The target is a carrier domain-containing protein from a Bacteroidota bacterium, possibly just one domain of it.

Target sequence: MGLDSVEIVVETEKRLGITISNKNAEKTEKVQELYDCAWKYVEAKQNADPSINKLSKKEVEEIVLQVLYEITGVEKEAITSEKSIASDLGID

Starting nanobody, numbered sequentially rather than by an antibody scheme: QVQLVESGGALVQPGGSLRLSCAASGFSVSDYGMRWYRQAPGKEREWVAGMKRRSNGRSYEDSVKGRFTISRDDARNTVYLQMNSLKPEDTAVYYCNVYIGRDYWGQGTQVTVSS

Predicted starting complex, target first:
Amino acid sequence: MGLDSVEIVVETEKRLGITISNKNAEKTEKVQELYDCAWKYVEAKQNADPSINKLSKKEVEEIVLQVLYEITGVEKEAITSEKSIASDLGID
Amino acid sequence: QVQLVESGGALVQPGGSLRLSCAASGFSVSDYGMRWYRQAPGKEREWVAGMKRRSNGRSYEDSVKGRFTISRDDARNTVYLQMNSLKPEDTAVYYCNVYIGRDYWGQGTQVTVSS
């Protein structure tokens, strides 16, 4: 996992208030995998504490998409679910 | 205060080349993803190229791949778009963009590709 992929994961953690294990972060190569990983952690957090504001899966995906947009320089419509975060989104 | 100023747009013949510049102030161009967009008359603005923050990662819209190159000069705080093999369909106003809590845009620079 390159430095750029670490930045994406760290920023995702910060905005969603979650901590993604290194094991699970290493499995997120495609955009959809990052969406699913982030949702899994947010869902668990929200189930454990009913007092917090709840996000839908779509809202979590939009936050992750925003992180990708800000870091990669790629327009949101070009960041599709099958794209490789490392190779397809301008990370060398 | 964040500012972007595009320059370098001109009238060129098909097959010609141009280099656009985006001079930035109020932030370092290396710290944020930087993007070029273009807007032809009567059309929606479309993304052209992007450069990942803090690296040499670059991405392009399919119709410009192999012809356009985005680059960054940190010392001049400037982003470039080298445009080669220009076609009439590349005619547009070109805009530089950065997101810092919101999207910032320059005023644009006109590129016209015509015989």

The target site combines acidic helix residues D4 and E7, a helix and loop spanning Y69 to A78, and a loop around G90. All structures and binding outcomes here are computed predictions, with nothing measured experimentally. Each mutant alters the running best, initially the starting nanobody, and residues belong to the binder unless marked as the target's.

## Mutant 1: Y99I+D103I

In CDR3, Y99 rests against target Y69 and E70, and D103 hydrogen-bonds to target Y69. The change sharply decreases predicted affinity. No reliable pose emerges, suggesting that the ring, the hydrogen bond or both matter.

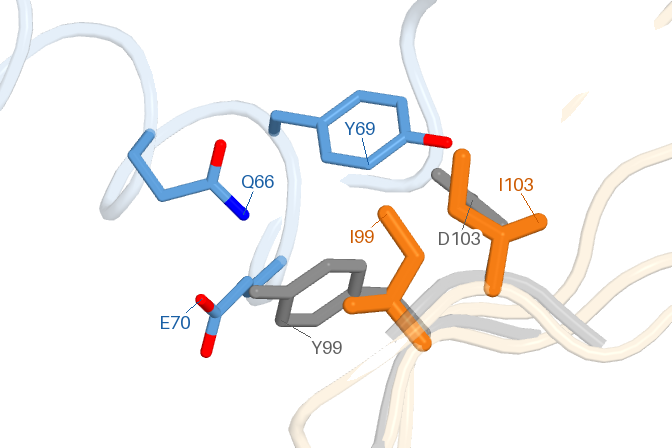
Y99I+D103I overlaid on the earlier pose near target Q66, Y69 and E70, with old side chains gray, new ones orange and target residues blue. These views use one predicted model apiece and draw its polar contacts as dashes; the discussion ignores those that don't recur across predictions.

## Mutant 2: R53Y+R58H

In CDR2, R53 forms a salt bridge with target E7 and holds target I71 through packing and a backbone hydrogen bond; R58 grazes target G90. Predicted binding moves steeply downward. The pose is uncertain, but removing two arginines may be costly at an acidic site.

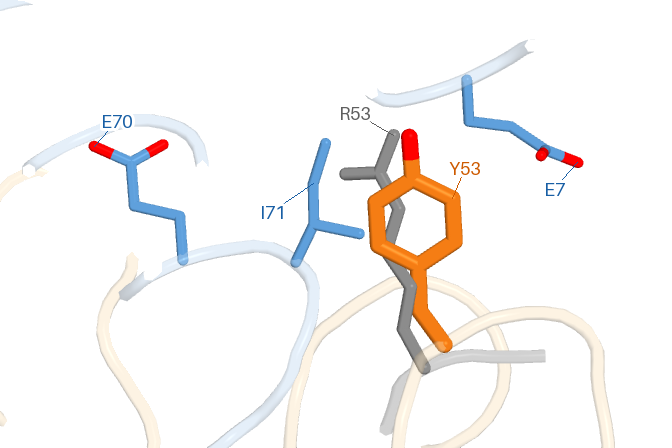
R53Y beside target E7, E70 and I71.

## Mutant 3: S55R

S55 in CDR2 only brushes target D4. The mutation makes essentially no difference to predicted complex formation. R55 gains a salt bridge with target D4 and packing against target L3, but K52 trades its salt bridge to target E7 and packing on target I71 for contacts with target G90. These effects may cancel.

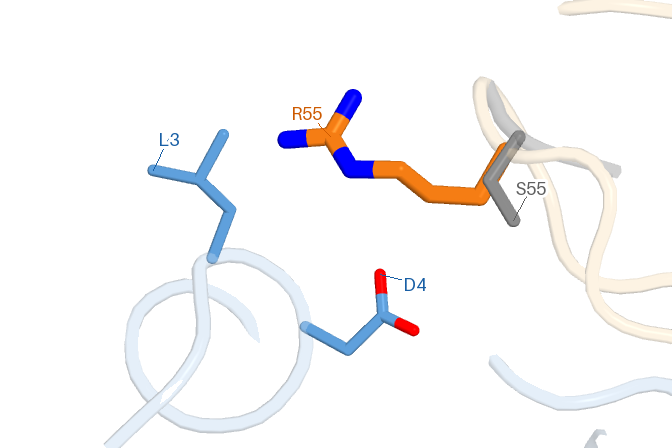
S55R beside target L3 and D4.

## Mutant 4: K52R+R54H

In CDR2, K52 pairs with target D4 and E7 and contacts target I71 and T72, while R54 scarcely reaches target E7. The change increases predicted affinity and becomes the running best. R52 keeps target D4 and T72, H54 hydrogen-bonds to target E7, and R58 gains a backbone bond to target I91. Dividing the acids between two side chains may help, though neither mutation is isolated.

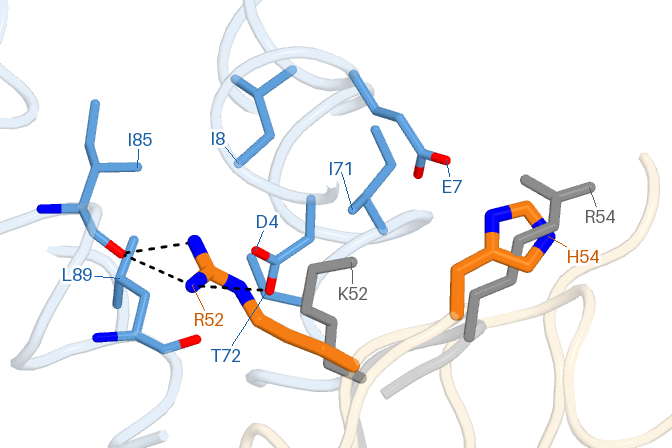
K52R+R54H among target D4, E7, I71 and T72.

## Mutant 5: G33W+R58M

G33 in CDR1 and R58 in CDR2 make backbone hydrogen bonds to target E70 and I91, respectively. Modelled binding falls far. No dependable pose remains; tryptophan may be too bulky here, but R58M could contribute.

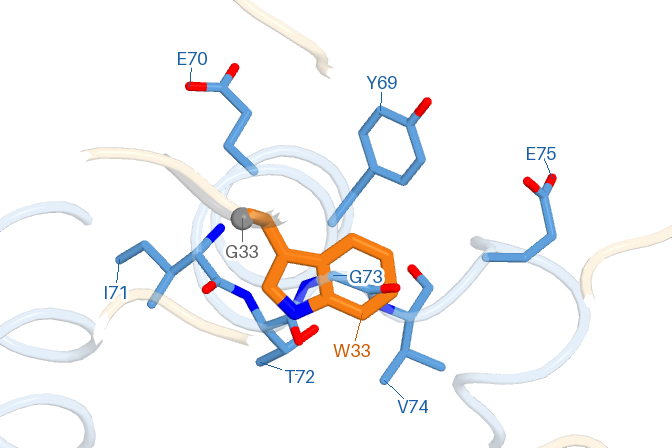
G33W overlaid on the earlier pose, along target Y69 to E75.

## Mutant 6: R53W

R53 engages target E7 and I71. The predicted consequence for complex formation is a large loss. The binder cannot be placed with confidence, plausibly because a rigid, neutral ring cannot replace arginine's charge pairing.

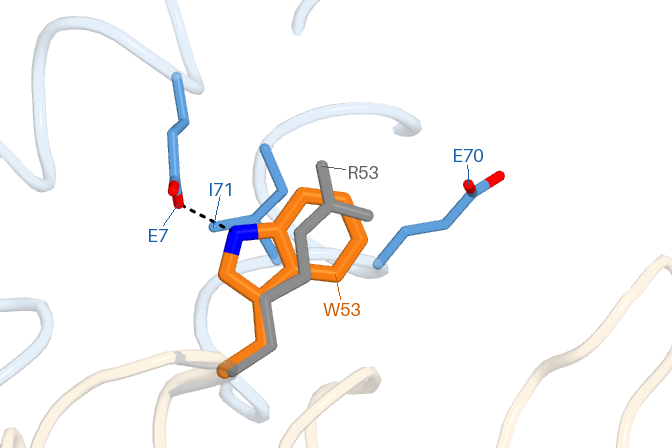
R53W beside target E7, E70 and I71.

## Mutant 7: G57N

The backbone of G57 in CDR2 hydrogen-bonds to target D92. The mutation decreases predicted affinity. N57 keeps that bond and adds packing and a hydrogen bond with target G90, so the contacts do not explain the decline.

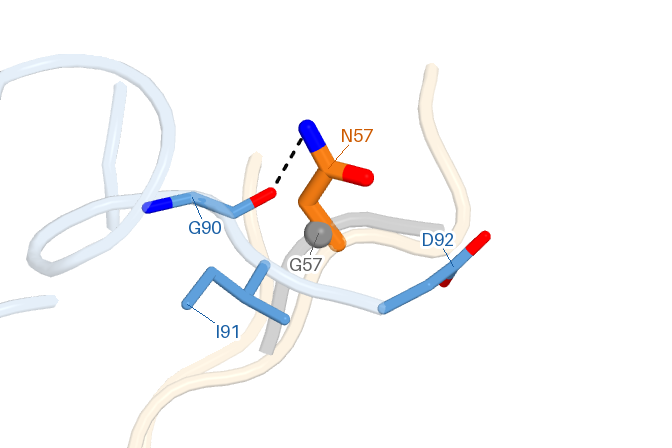
G57N beside target G90, I91 and D92.

## Mutant 8: G33E+G57D

These glycines bond through their backbones to target E70 and D92, respectively. Computed binding drops steeply. There is no trustworthy pose; either new carboxylate might crowd the interface or repel nearby target acids.

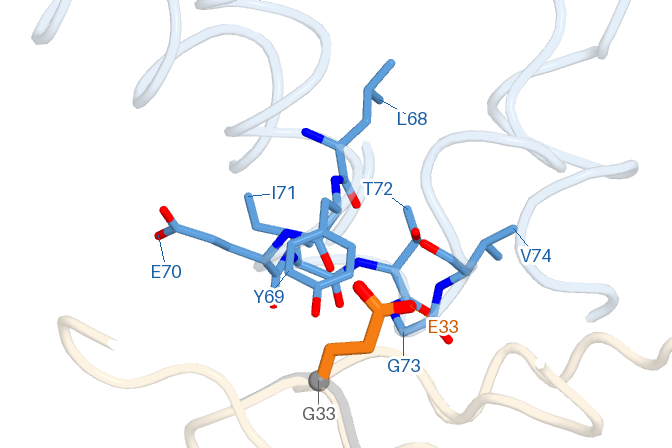
G33E overlaid on the earlier pose, along target L68 to V74.

## Mutant 9: G33A

G33 shares a backbone hydrogen bond with target E70. The result is a gain in predicted complex formation, and G33A joins the running best. A33 loses that bond and lightly touches target Y69 through G73. Contacts alone do not explain the gain; a methyl may fill a small gap or steady CDR1.

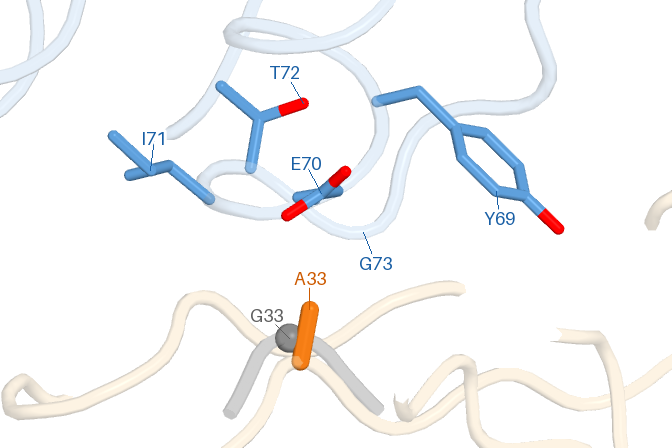
G33A along target Y69 to G73.

## Mutant 10: N56D

N56 in CDR2 skims target D92. The mutation leaves predicted affinity about the same and is not kept. D56 only grazes target I91, suggesting a peripheral position.

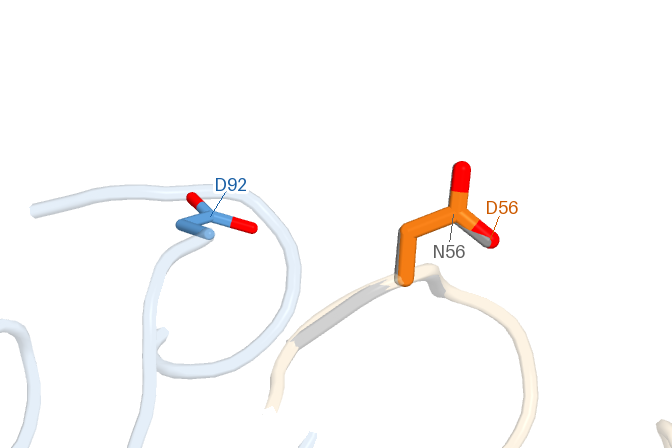
N56D beside target D92.

## Mutant 11: G50R+Y99F

G50 in CDR2 brushes target T72 and G73, while Y99 lies against target Y69 and E70. Predicted binding turns sharply downward. With no reliable pose, crowding by arginine is a reasonable guess, but the lost tyrosine hydroxyl may also matter.

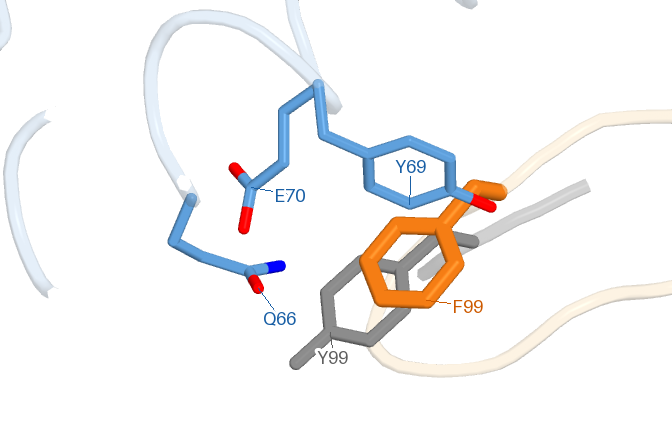
Y99F beside target Q66, Y69 and E70.

## Mutant 12: R35I+R52L

R35 in CDR1 bonds to the backbone of target Y69 and lies against target Y69 and G73; R52 contacts target D4, I71 and T72. Modelled complex formation suffers a large loss. No convincing pose forms, perhaps because aliphatic side chains cannot supply the arginines' charge or hydrogen bonds.

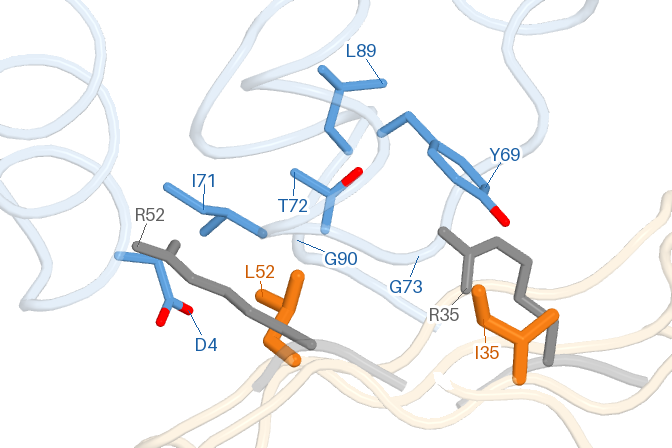
R35I+R52L among target D4, Y69, I71, T72 and G73.

## Mutant 13: R53Y

R53 still pairs with target E7 and holds target I71. This mutation alone greatly decreases predicted affinity. Y53 retains packing against target I71 but loses the salt bridge and backbone bond, and H54 loses its bond to target E7. New contacts from R52 and S55 to target D4 apparently cannot compensate.

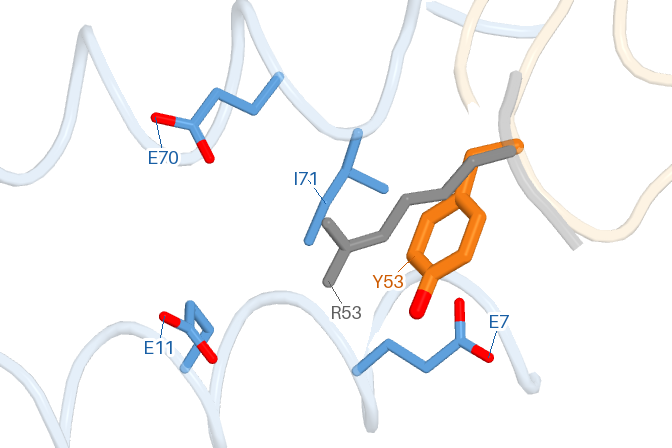
R53Y beside target E7, E11, E70 and I71.

## Mutant 14: G57S

G57 now lightly touches target G90 to D92. Computed binding stays about level, and glycine is retained. S57 hydrogen-bonds to the backbone of target G90 while S59 loses its equivalent bond, possibly an even trade. R52 also gains a salt bridge with target E7, without evident benefit.

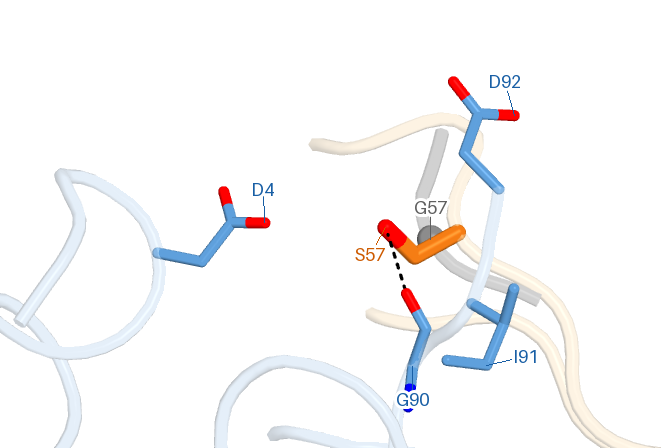
G57S near target D4, G90, I91 and D92.

## Mutant 15: G50A

G50 makes faint contact with target T72 and G73. The consequence is a loss in predicted complex formation. A50 presses against target G73, whose backbone hydrogen bond switches from framework W47 to R35. Even a methyl may disturb this close fit.

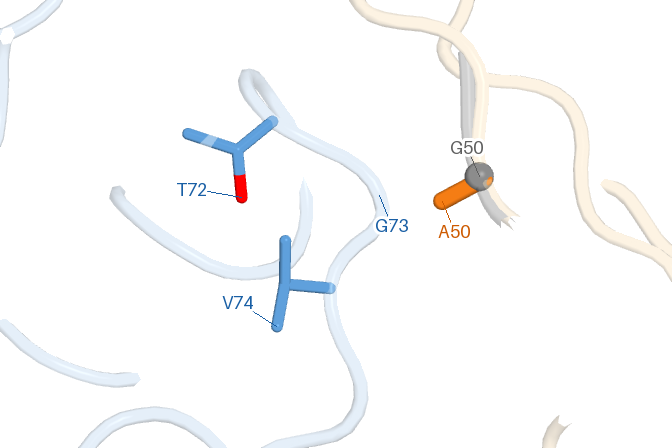
G50A beside target T72, G73 and V74.

## Mutant 16: S55R+R102A

Neither S55 in CDR2 nor R102 in CDR3 has a persistent target contact. The change increases predicted affinity, and both mutations enter the running best. R55 forms a salt bridge with target D4, R52 gains target E7 and I91, and S59 loses its bond to target G90; A102 makes no lasting contact. Pairing both acids may help, but S55R was neutral earlier, so R102A or the intervening mutations may share the credit.

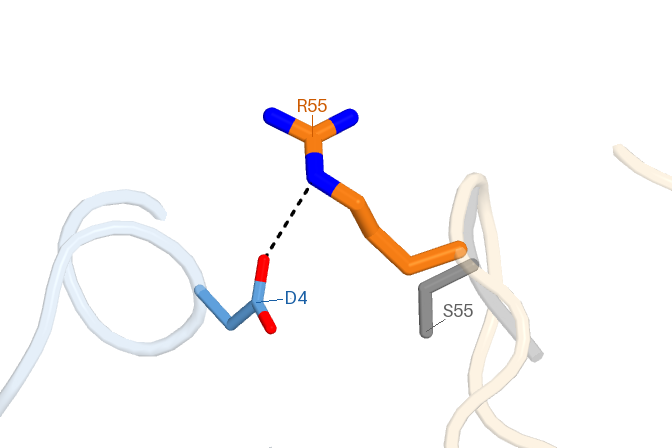
S55R beside target D4.

## Mutant 17: R53M+N97T

R53 engages target E7 and I71, while N97 in CDR3 grazes target Y69. Predicted binding moves downward. M53 preserves both contacts with target I71 but loses target E7, and T97 has no stable contact. The missing salt bridge is the likely cause, although N97T is not tested separately.

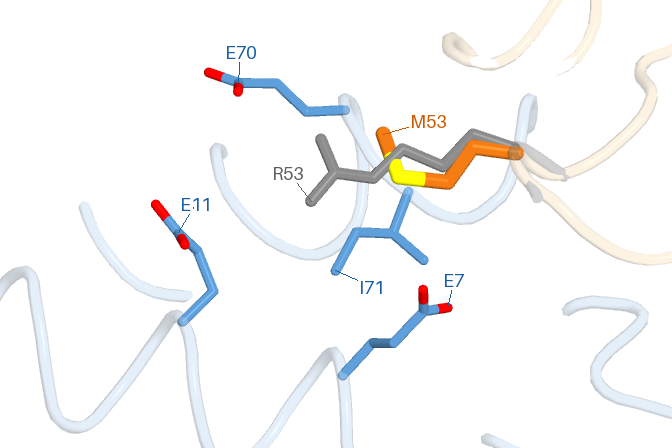
R53M beside target E7, E11, E70 and I71.

## Mutant 18: G57Q+D103H

G57 brushes target G90, and D103 hydrogen-bonds to target Y69. Computed complex formation shows a large loss. Q57 bonds to target D4 and lies against target G90 and I91, while R52 loses target I91. H103 touches target Y69 without the hydrogen bond. Crowding in CDR2 or that missing bond could be responsible.

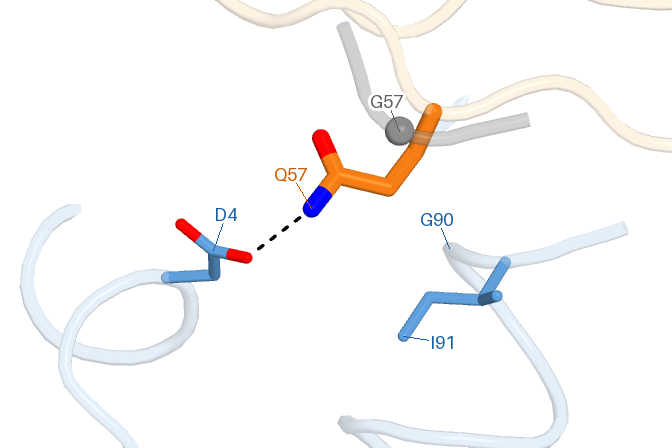
G57Q near target D4, G90 and I91.

## Mutant 19: R52S

R52 bonds to the backbone of target D4, pairs with target E7 and rests on target I71, T72 and I91. The mutation decreases predicted affinity. S52 retains only target T72, presumably lacking the reach and charge to span the site.

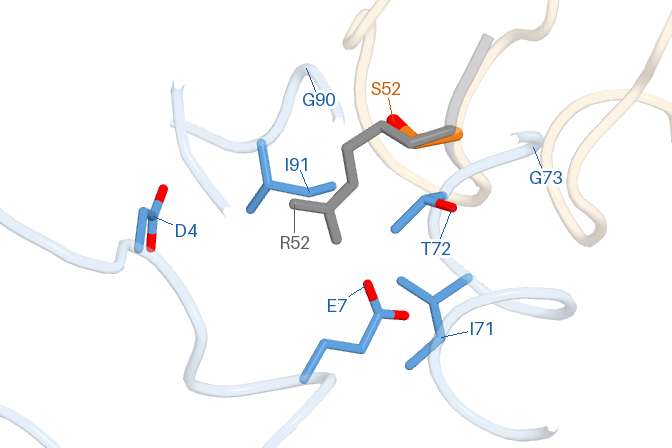
R52S among target D4, E7, I71, T72 and I91.

## The final design and what the target wants

The best design overall is mutant 16, carrying G33A+K52R+R54H+S55R+R102A. It has a confidently modelled interface and is predicted to bind far better than the start.

Final sequence: QVQLVESGGALVQPGGSLRLSCAASGFSVSDYAMRWYRQAPGKEREWVAGMRRHRNGRSYEDSVKGRFTISRDDARNTVYLQMNSLKPEDTAVYYCNVYIGADYWGQGTQVTVSS

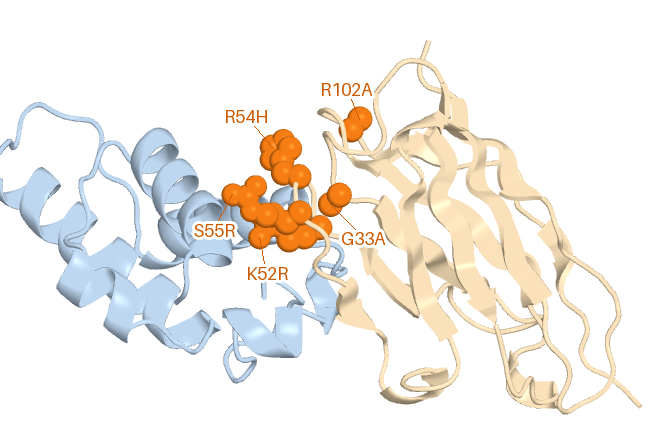
The final complex, with target pale blue, binder pale orange and side chains that differ from the start as orange spheres.

The predictions favor a positively charged CDR2 facing target D4 and E7. Arginine at 53 has the strongest support, followed by arginine at 52; both combine charge pairing with packing. H54 and R55 add polar contacts, though their benefits appear only in double mutants.

Around target Y69, the predictions favor retaining the hydrogen bonds of R35 and D103 and the ring of Y99, again on evidence from paired mutations. Framework aromatics Y37 and W47 meet the target loop around E75 but remain untested.

Small residues are favored where the chains approach closely: alanine at 33, glycine at 50, and glycine or serine at 57. The predictions argue against larger or acidic side chains at 33 and 57, added bulk at 50, and neutral replacements at 52 or 53, especially aromatic rings at 53.